Student: Which surface of the target does this nanobody cover?

The target, a penicillinase repressor from Halobacteria: MTMRDQIWNAALEQLVAKGKFKAAEVMDELDLSERQRQTVRRTLRQLEEQGWLSRESKQSGIWRLGKKGRMLLNVSEDTIDESRE

The starting nanobody: QVQLVESGGGLVQAGGSLRLSCAASRRLSLIAYTAWFRQAPGKEREFVAKILGSGYGPTYGDSVKGRFTISRDNAEYLVYLQMDSLKPEDTAVYYCAATRSIFAGGRPSDYDYWGQGTQVTVSS

Computed backbone of the complex, before any changes:
């Protein structure tokens, strides 16, 4: 399983649980060190560019399921709620 | 602890049709792909079809293109495999599988959740 796959899976776990996440929570879940922070942030930005994730603003640091994710994944009322933003 | 459950298997004559259904024992959120695989005796598990959790983007293995249709009922959270123009070569145990990975392809190792399988037998 690649680092990209691990980051995606960890992000999805946070989205299922809380509807949003910060990069630090993904790092904590994967037991990653600070030297891997830039890799995690780059991966999240690539997923955002592709439409799978989004942020309210680039300054926010709070990630949510992006438009492509909401359109193409199986989303339930208990997982992703726009009102949680 | 989540179990997928297949139904709709059975015995059918060549040229006939069957529809398989896949349900989860409890609702899975944020599924990226649900897929069907099959395994004939003495062979490895073969990719049959996959579909996005939303019901878009069906993809098929070469051996079933044009004959099988994967679909999703979003209201009931069921995934179907409509199998038409069945051949004896389609005889196999059919498995439903699912994953949250958006990177999943046609390999069984790409999928995290599996059903027990349902037997489909096509007689000539």
């Amino acid at each position: 399983m690649t680092m990209r796959d691990q980051i995606w899976n960890a992000a999805l776990e946070q989205l299922v649980a809380k509807g949003k996440f910060k990069a630090a929570e993904v790092m904590d879940e994967l037991d990653l060190s600070e030297r891997q922070r830039q890799t995690v942030r780059r991966t999240l930005r690539q997923l955002e560019e592709q439409g799978w994730l989004s942020r309210e603003s680039k300054q926010s640091g709070i990630w949510r399921l992006g438009k492509k994710g909401r359109m193409l994944l199986n989303v339930s009322e208990d997982t992703i709620d726009e009102s949680r933003e | 602890q989540v179990q997928l459950v297949e139904s709709g298997g059975g015995l059918v004559q060549a040229g006939g049709s069957l529809r398989l259904s896949c349900a989860a024992s409890r609702r899975l959120s944020l599924i990226a792909y649900t897929a069907w695989f099959r395994q004939a005796p003495g062979k490895e598990r073969e990719f049959v079809a996959k579909i996005l959790g939303s019901g878009y983007g069906p993809t098929y293995g070469d051996s079933v293109k044009g004959r099988f249709t994967i679909s999703r009922d979003n209201a009931e959270y069921l995934v179907y495999l409509q199998m038409d123009s069945l051949k004896p070569e389609d005889t196999a145990v059919y498995y439903c599988a699912a994953t949250r990975s958006i990177f999943a392809g046609g390999r069984p190792s790409d999928y995290d959740y599996w059903g027990q399988g349902t037997q489909v037998t096509v007689s000539s």

Tutor: It covers the target's first helix, including Trp8 and Leu12, and the stretch from Leu72 to Thr79. CDR3 lies on the helix, CDR2 meets target Leu72, and CDR1 pairs backbone to backbone with target Asn74. Numbering is sequential along each chain, not an antibody scheme. All structures and binding changes here are computed predictions, not measurements.

Student: Does the swap Leu28Asn in CDR1 reduce the binder's affinity?

Tutor: No, predicted affinity seems steady. Leu28's backbone hydrogen-bonds to target Asn74, whereas Asn28 only grazes target Val16. Binder Leu30, Ile31 and Arg72 also lose bonds to Asn74, so the contacts don't explain the tie. The starting design remains the reference, the best so far, on which each mutant is built.

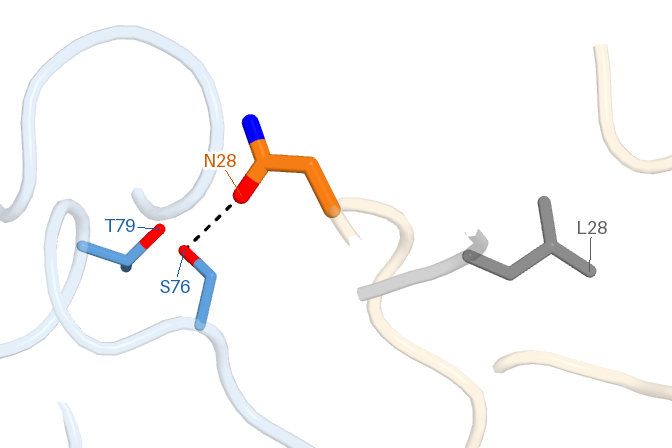
Leu28Asn near target Ser76 and Thr79, with the old side chain gray, the new one orange and target residues blue. Here and below, any dashes link polar atoms that lie close in one sampled model; some don't hold up in repeat predictions, and the text doesn't count them.

Student: Do Ser29Ile and Ile102Tyr together make a better or a worse binder?

Tutor: A worse one, by prediction. Ser29 hydrogen-bonds to target Ser76 and Thr79, while Ile102 in CDR3 rests against target Trp8 and Trp52. The mutant cannot be placed reliably, and neither swap can be blamed alone.

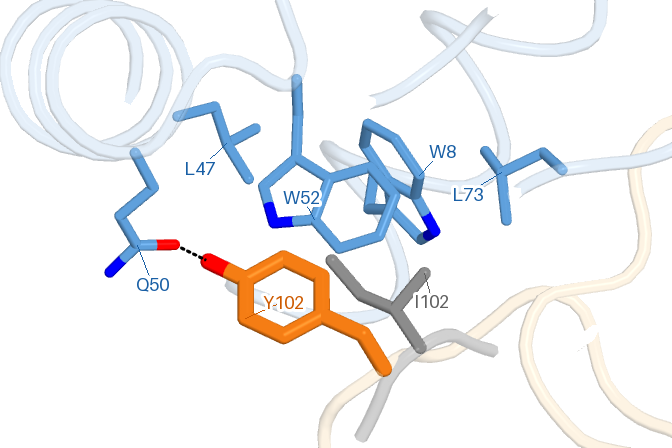
Ile102Tyr with target Trp8, Leu47 and Trp52.

Student: Is it true that Ile31Leu with Ile102Met would leave binding unaffected?

Tutor: No, binding is expected to drop. Ile31 pairs with the backbone of target Asn74, and Ile102 meets the target's two tryptophans. Both replacements are hydrophobic, yet the pose becomes uncertain, suggesting that shape matters at one or both positions.

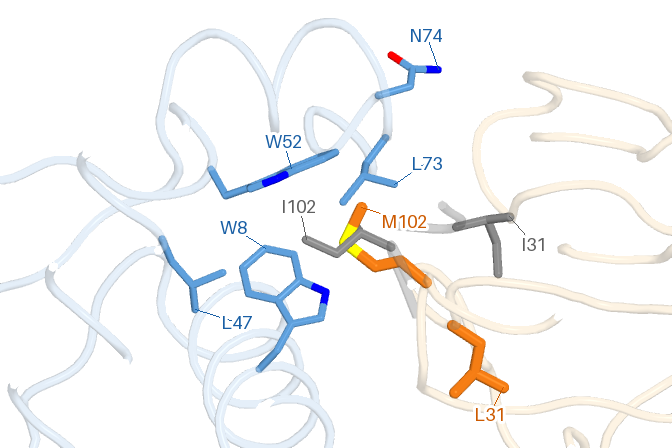
Ile31Leu and Ile102Met with target Trp8, Trp52 and Asn74.

Student: Is Tyr33His with Pro58Ile a gain or a loss?

Tutor: Seemingly a loss in modelled binding, with no dependable pose. Neither Tyr33 in CDR1 nor Pro58 in CDR2 touches the target consistently, so direct contacts offer no explanation.

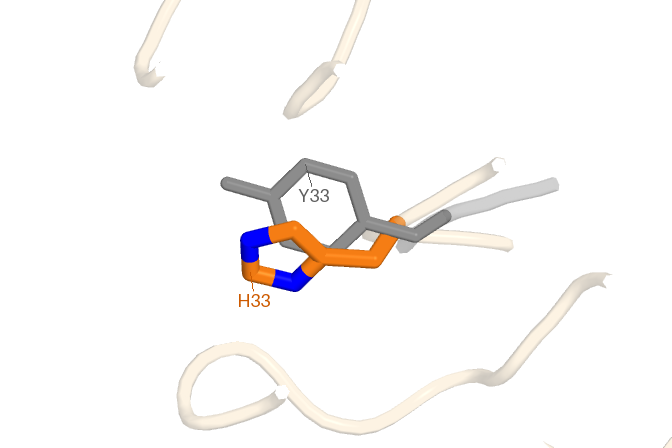
Tyr33His, with no target residue near enough to draw.

Student: Give a verdict on Leu52Trp with Tyr56Phe in CDR2: tighter, looser or the same?

Tutor: Far tighter, as computed. Leu52 only brushes target Leu72, but the binder's new tryptophan presses against both Leu72 and the target's own Trp52. Phe56 keeps Tyr56's contact with Leu72. Binder Gly53 gains a backbone bond to Leu72 and binder Ala32 meets target Leu73, while framework Arg72 leaves target Asn74. The large ring plausibly covers more hydrophobic surface, though neither swap is isolated. Both enter the reference.

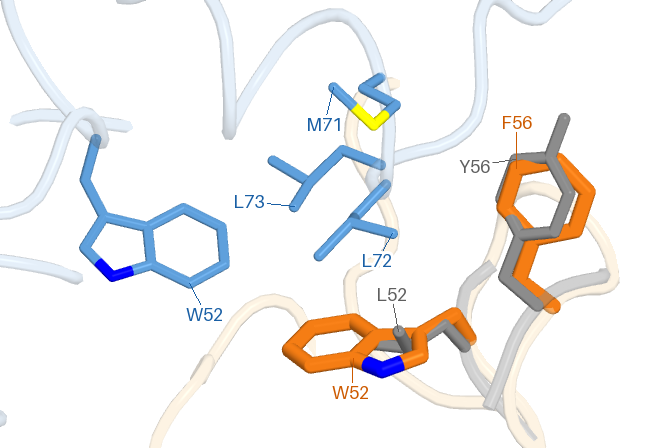
Leu52Trp and Tyr56Phe with target Trp52, Leu72 and Leu73.

Student: Does Ser29Trp leave binding better or worse than the reference?

Tutor: Better, by prediction, and it is carried forward. In this reference Ser29 only skims the target, whereas Trp29 lies along target Asn74, Val75 and Ser76. A broad ring probably covers that loop better than a small hydroxyl can.

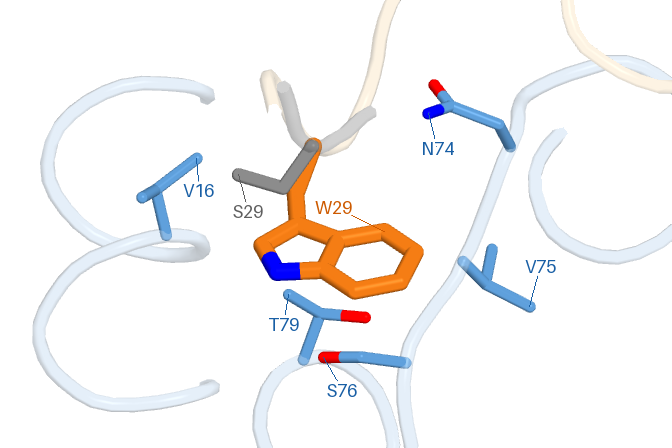
Ser29Trp with target Asn74, Val75 and Ser76.

Student: Does Ser54Thr with Ile102Leu reduce affinity?

Tutor: Yes, predicted affinity falls sharply, and no trustworthy pose emerges. Ser54 in CDR2 hydrogen-bonds to the backbone of target Met71 and Leu72, and Ile102 sits on the target's tryptophans. An extra methyl or a moved branch could spoil either fit.

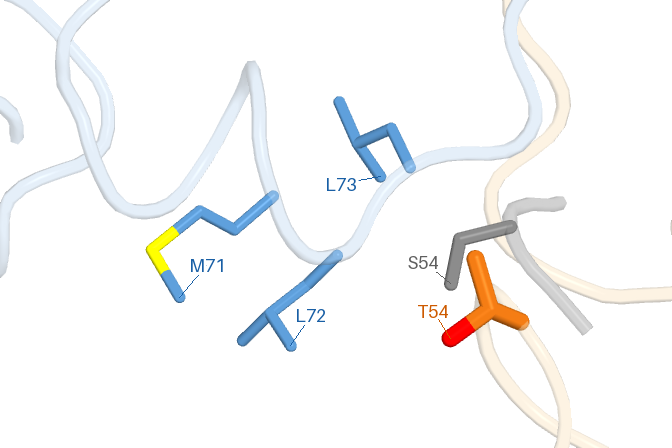
Ser54Thr with target Met71, Leu72 and Leu73.

Student: Does Ile102Tyr alone make a better or a worse binder?

Tutor: A far worse one, as modelled. With the pose uncertain, I can only infer that the space by target Trp8 and Trp52 suits compact isoleucine better than a long aromatic side chain with a polar tip.

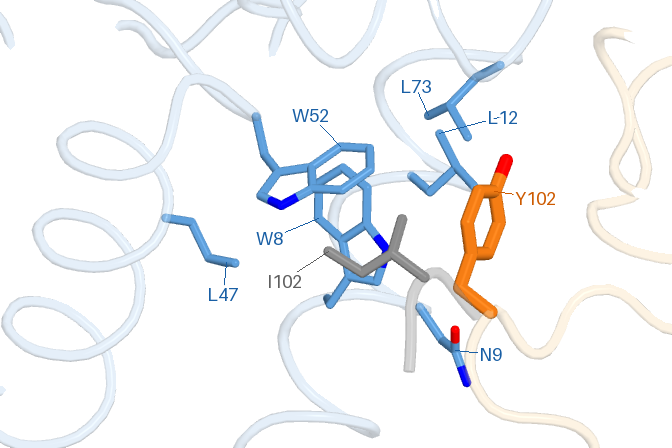
Ile102Tyr with target Trp8, Leu12 and Trp52.

Student: Would Ile31Thr leave binding unaffected?

Tutor: No, binding is expected to drop steeply. Ile31's backbone bonds to target Asn74 disappear, leaving Thr31 in glancing contact. Binder Leu28 loses its bond too, and binder Trp29 leaves target Val75 and Ser76. Isoleucine may hold CDR1 in shape for that pairing.

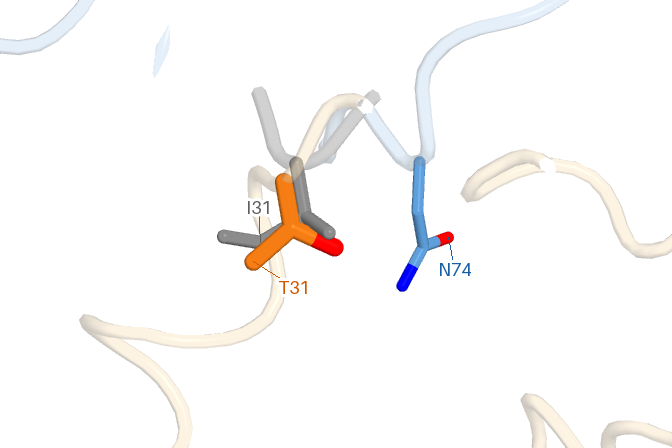
Ile31Thr beside target Asn74.

Student: Is Leu30Met in CDR1 a gain or a loss?

Tutor: Seemingly a loss in computed binding. Leu30 nestles among target Leu12, Leu15, Val16, Leu73, Val75 and Thr79. Met30 keeps those contacts and the bonds to target Asn74, and also reaches target Leu65, so contacts don't explain the loss. Perhaps flexible methionine costs more to hold still.

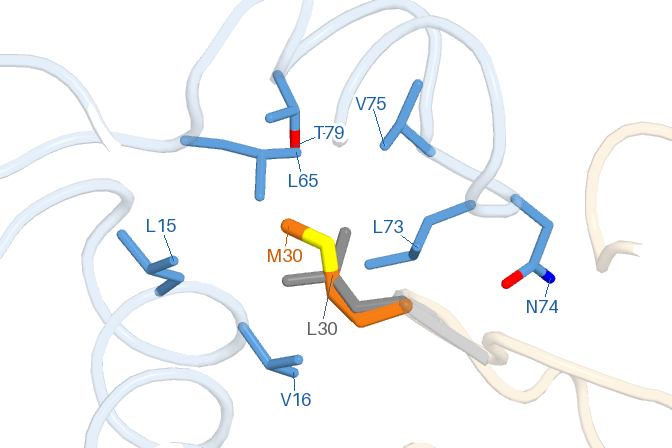
Leu30Met with target Leu15, Val16, Leu65 and Val75.

Student: Your verdict on Ile31Trp: tighter, looser or the same?

Tutor: Far looser, by prediction. Trp31 leans on target Asn74 but lacks isoleucine's backbone bonds to it. A larger and a smaller side chain both lose that pairing, which supports a shaping role for Ile31.

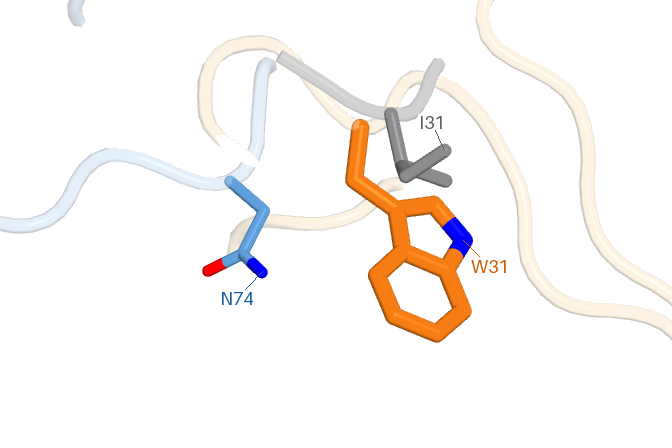
Ile31Trp beside target Asn74.

Student: Does Ser54Asp bind better or worse than the reference?

Tutor: Far worse, as modelled, and it has no reliable placement. Serine bonds to the backbone of target Met71 and Leu72 at a helix end. Exposed carbonyls there would probably welcome a hydroxyl donor and repel a carboxylate.

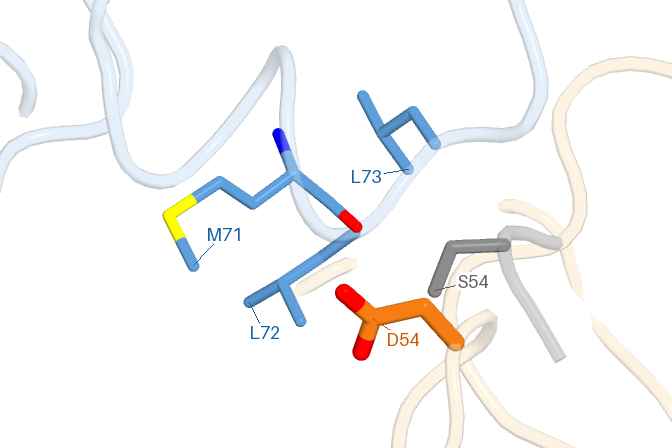
Ser54Asp with target Met71, Leu72 and Leu73.

Student: Does Ile31Leu with Gly53Pro reduce affinity?

Tutor: Yes, predicted affinity decreases greatly. The backbone bonds from Ile31 to target Asn74 and from Gly53 to target Leu72 vanish. Leu31 makes no lasting contact, and Pro53 meets target Leu73. The binder shifts, its Trp29 leaving target Asn74 and Val75 as its Ser101 bonds to target Asp5. Proline's missing amide hydrogen may contribute, but the swaps aren't separated.

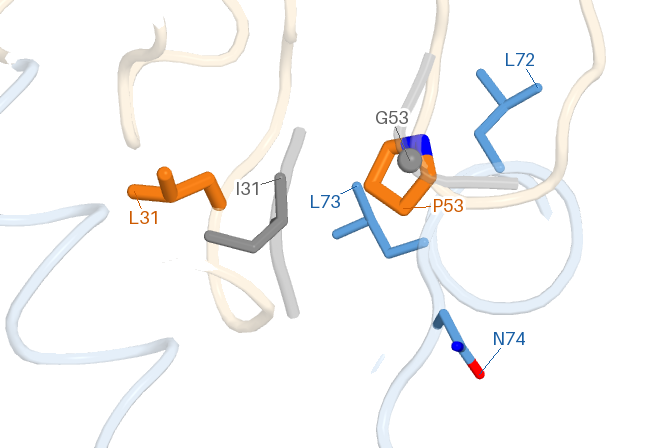
Ile31Leu and Gly53Pro with target Leu72, Leu73 and Asn74.

Student: Does Phe103Trp in CDR3 make a better or a worse binder?

Tutor: A better one, as computed, so it joins the reference. Trp103 keeps phenylalanine's contacts with target Arg4, Asp5 and Trp8 and adds target Leu47. The larger ring seems to fill this patch more fully.

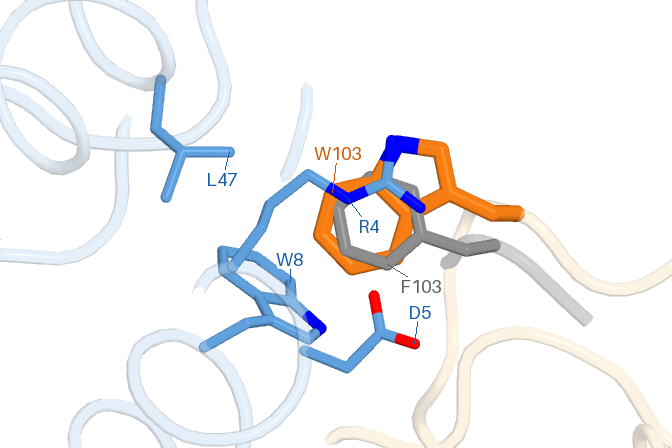
Phe103Trp with target Arg4, Asp5, Trp8 and Leu47.

Student: Is it true that Leu28Ala would leave binding unaffected?

Tutor: No, binding is expected to drop. Ala28 retains the backbone bond to target Asn74, so the contacts leave this unexplained.

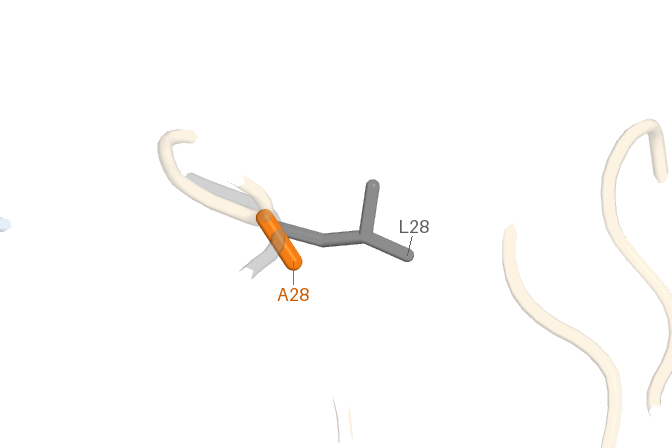
Leu28Ala, with no target residue near enough to draw.

Student: Is Trp103Asp a gain or a loss?

Tutor: Seemingly a loss in predicted binding. Asp103 forms a salt bridge with target Arg4, but sits near the like charge of target Asp5 and gives up all the ring's packing. The bridge apparently cannot repay those costs.

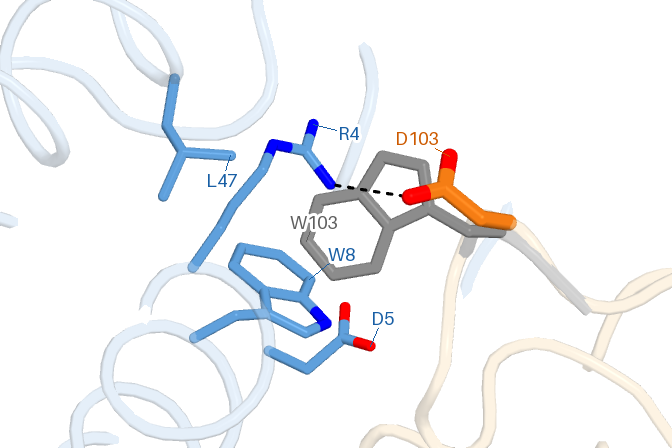
Trp103Asp with target Arg4, Asp5, Trp8 and Leu47.

Student: And Gly53Asn: tighter, looser or the same?

Tutor: Far looser, as modelled. Asn53 touches target Leu73 and bonds to its backbone, but glycine's pairing with target Leu72 is gone. Binder Leu28 and Trp29 also lose contact with target Asn74. As with proline, a side chain here may obstruct the backbones' close approach.

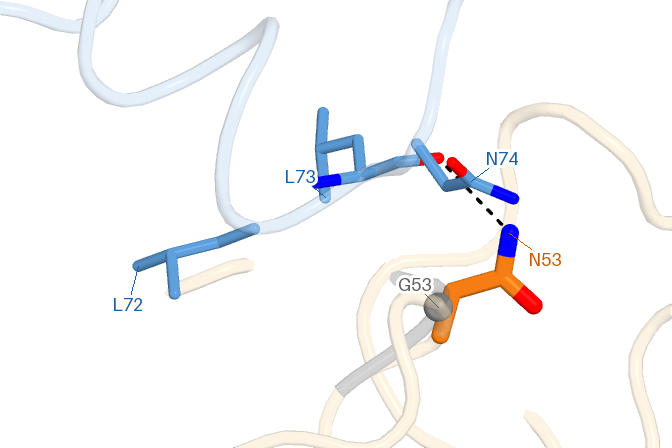
Gly53Asn with target Leu72, Leu73 and Asn74.

Student: Does Ala32Arg in CDR1 bind better or worse than the reference?

Tutor: Far worse, by prediction, with no convincing pose. Ala32 lightly touches target Leu72 and Leu73, and a long, charged side chain probably fits poorly beside those leucines.

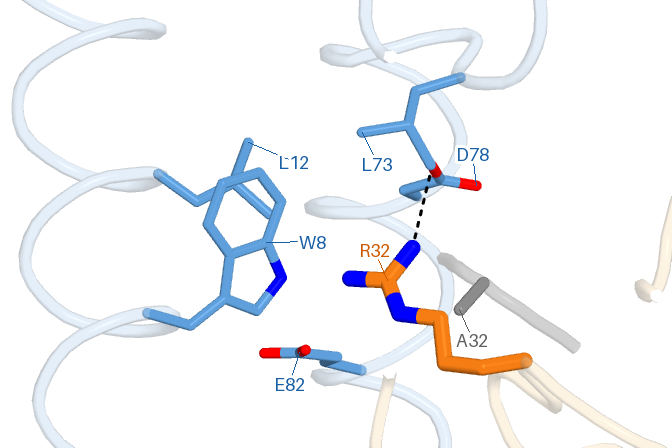
Ala32Arg with target Trp8, Leu12 and Leu73.

Student: Does Ile31Gly with Trp103Asp reduce affinity?

Tutor: Yes, computed affinity falls sharply, and the mutant's position is unresolved. It removes both the isoleucine that pairs with target Asn74 and the ring against target Trp8, so both swaps may contribute.

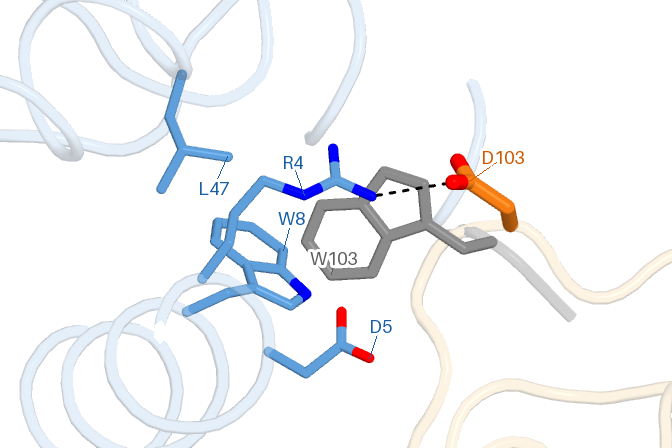
Trp103Asp with target Arg4, Asp5 and Trp8.

Student: Which design is best overall?

Tutor: The one carrying Ser29Trp, Leu52Trp, Tyr56Phe and Phe103Trp. It is predicted to bind far better than the starting nanobody, with a confidently modelled interface.

Its sequence: QVQLVESGGGLVQAGGSLRLSCAASRRLWLIAYTAWFRQAPGKEREFVAKIWGSGFGPTYGDSVKGRFTISRDNAEYLVYLQMDSLKPEDTAVYYCAATRSIWAGGRPSDYDYWGQGTQVTVSS

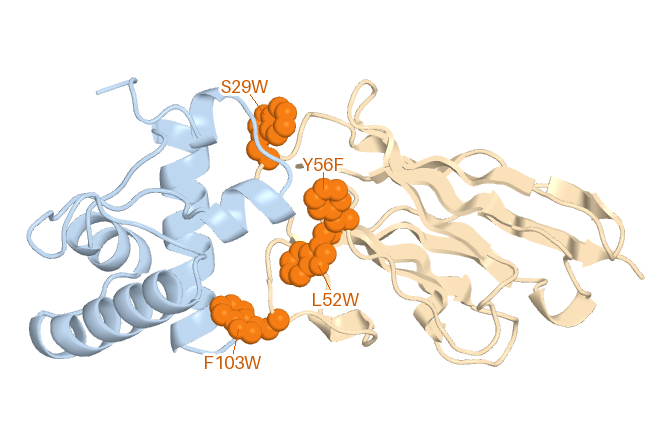
The whole final complex, with the target pale blue, the binder pale orange and the side chains that differ from the start as orange spheres.

Student: What does this target want from a binder?

Tutor: The predictions favor backbone pairing surrounded by hydrophobic packing. Binder Leu30 and Ile31 pair with target Asn74, with Leu30's side chain in a hydrophobic patch, while binder Gly53 and Ser54 pair with target Leu72. These positions do best as they are: branched hydrophobes at 30 and 31, no side chain at 53, and a small hydroxyl at 54. In CDR3, Ile102 fits against the target's tryptophans, and Arg100, never varied, forms a salt bridge with target Glu13.

Around that core, the predictions favor large rings on the binder: Trp29 along the target's Asn74 loop, Trp103 by target Trp8 and Leu47, and Trp52 together with Phe56 over target Leu72. They disfavor arginine at binder position 32, aspartate at 54 or 103, tyrosine at 102 and alanine at 28, as well as swaps that trade the backbone pairing at 31 or 53 for a new side-chain contact.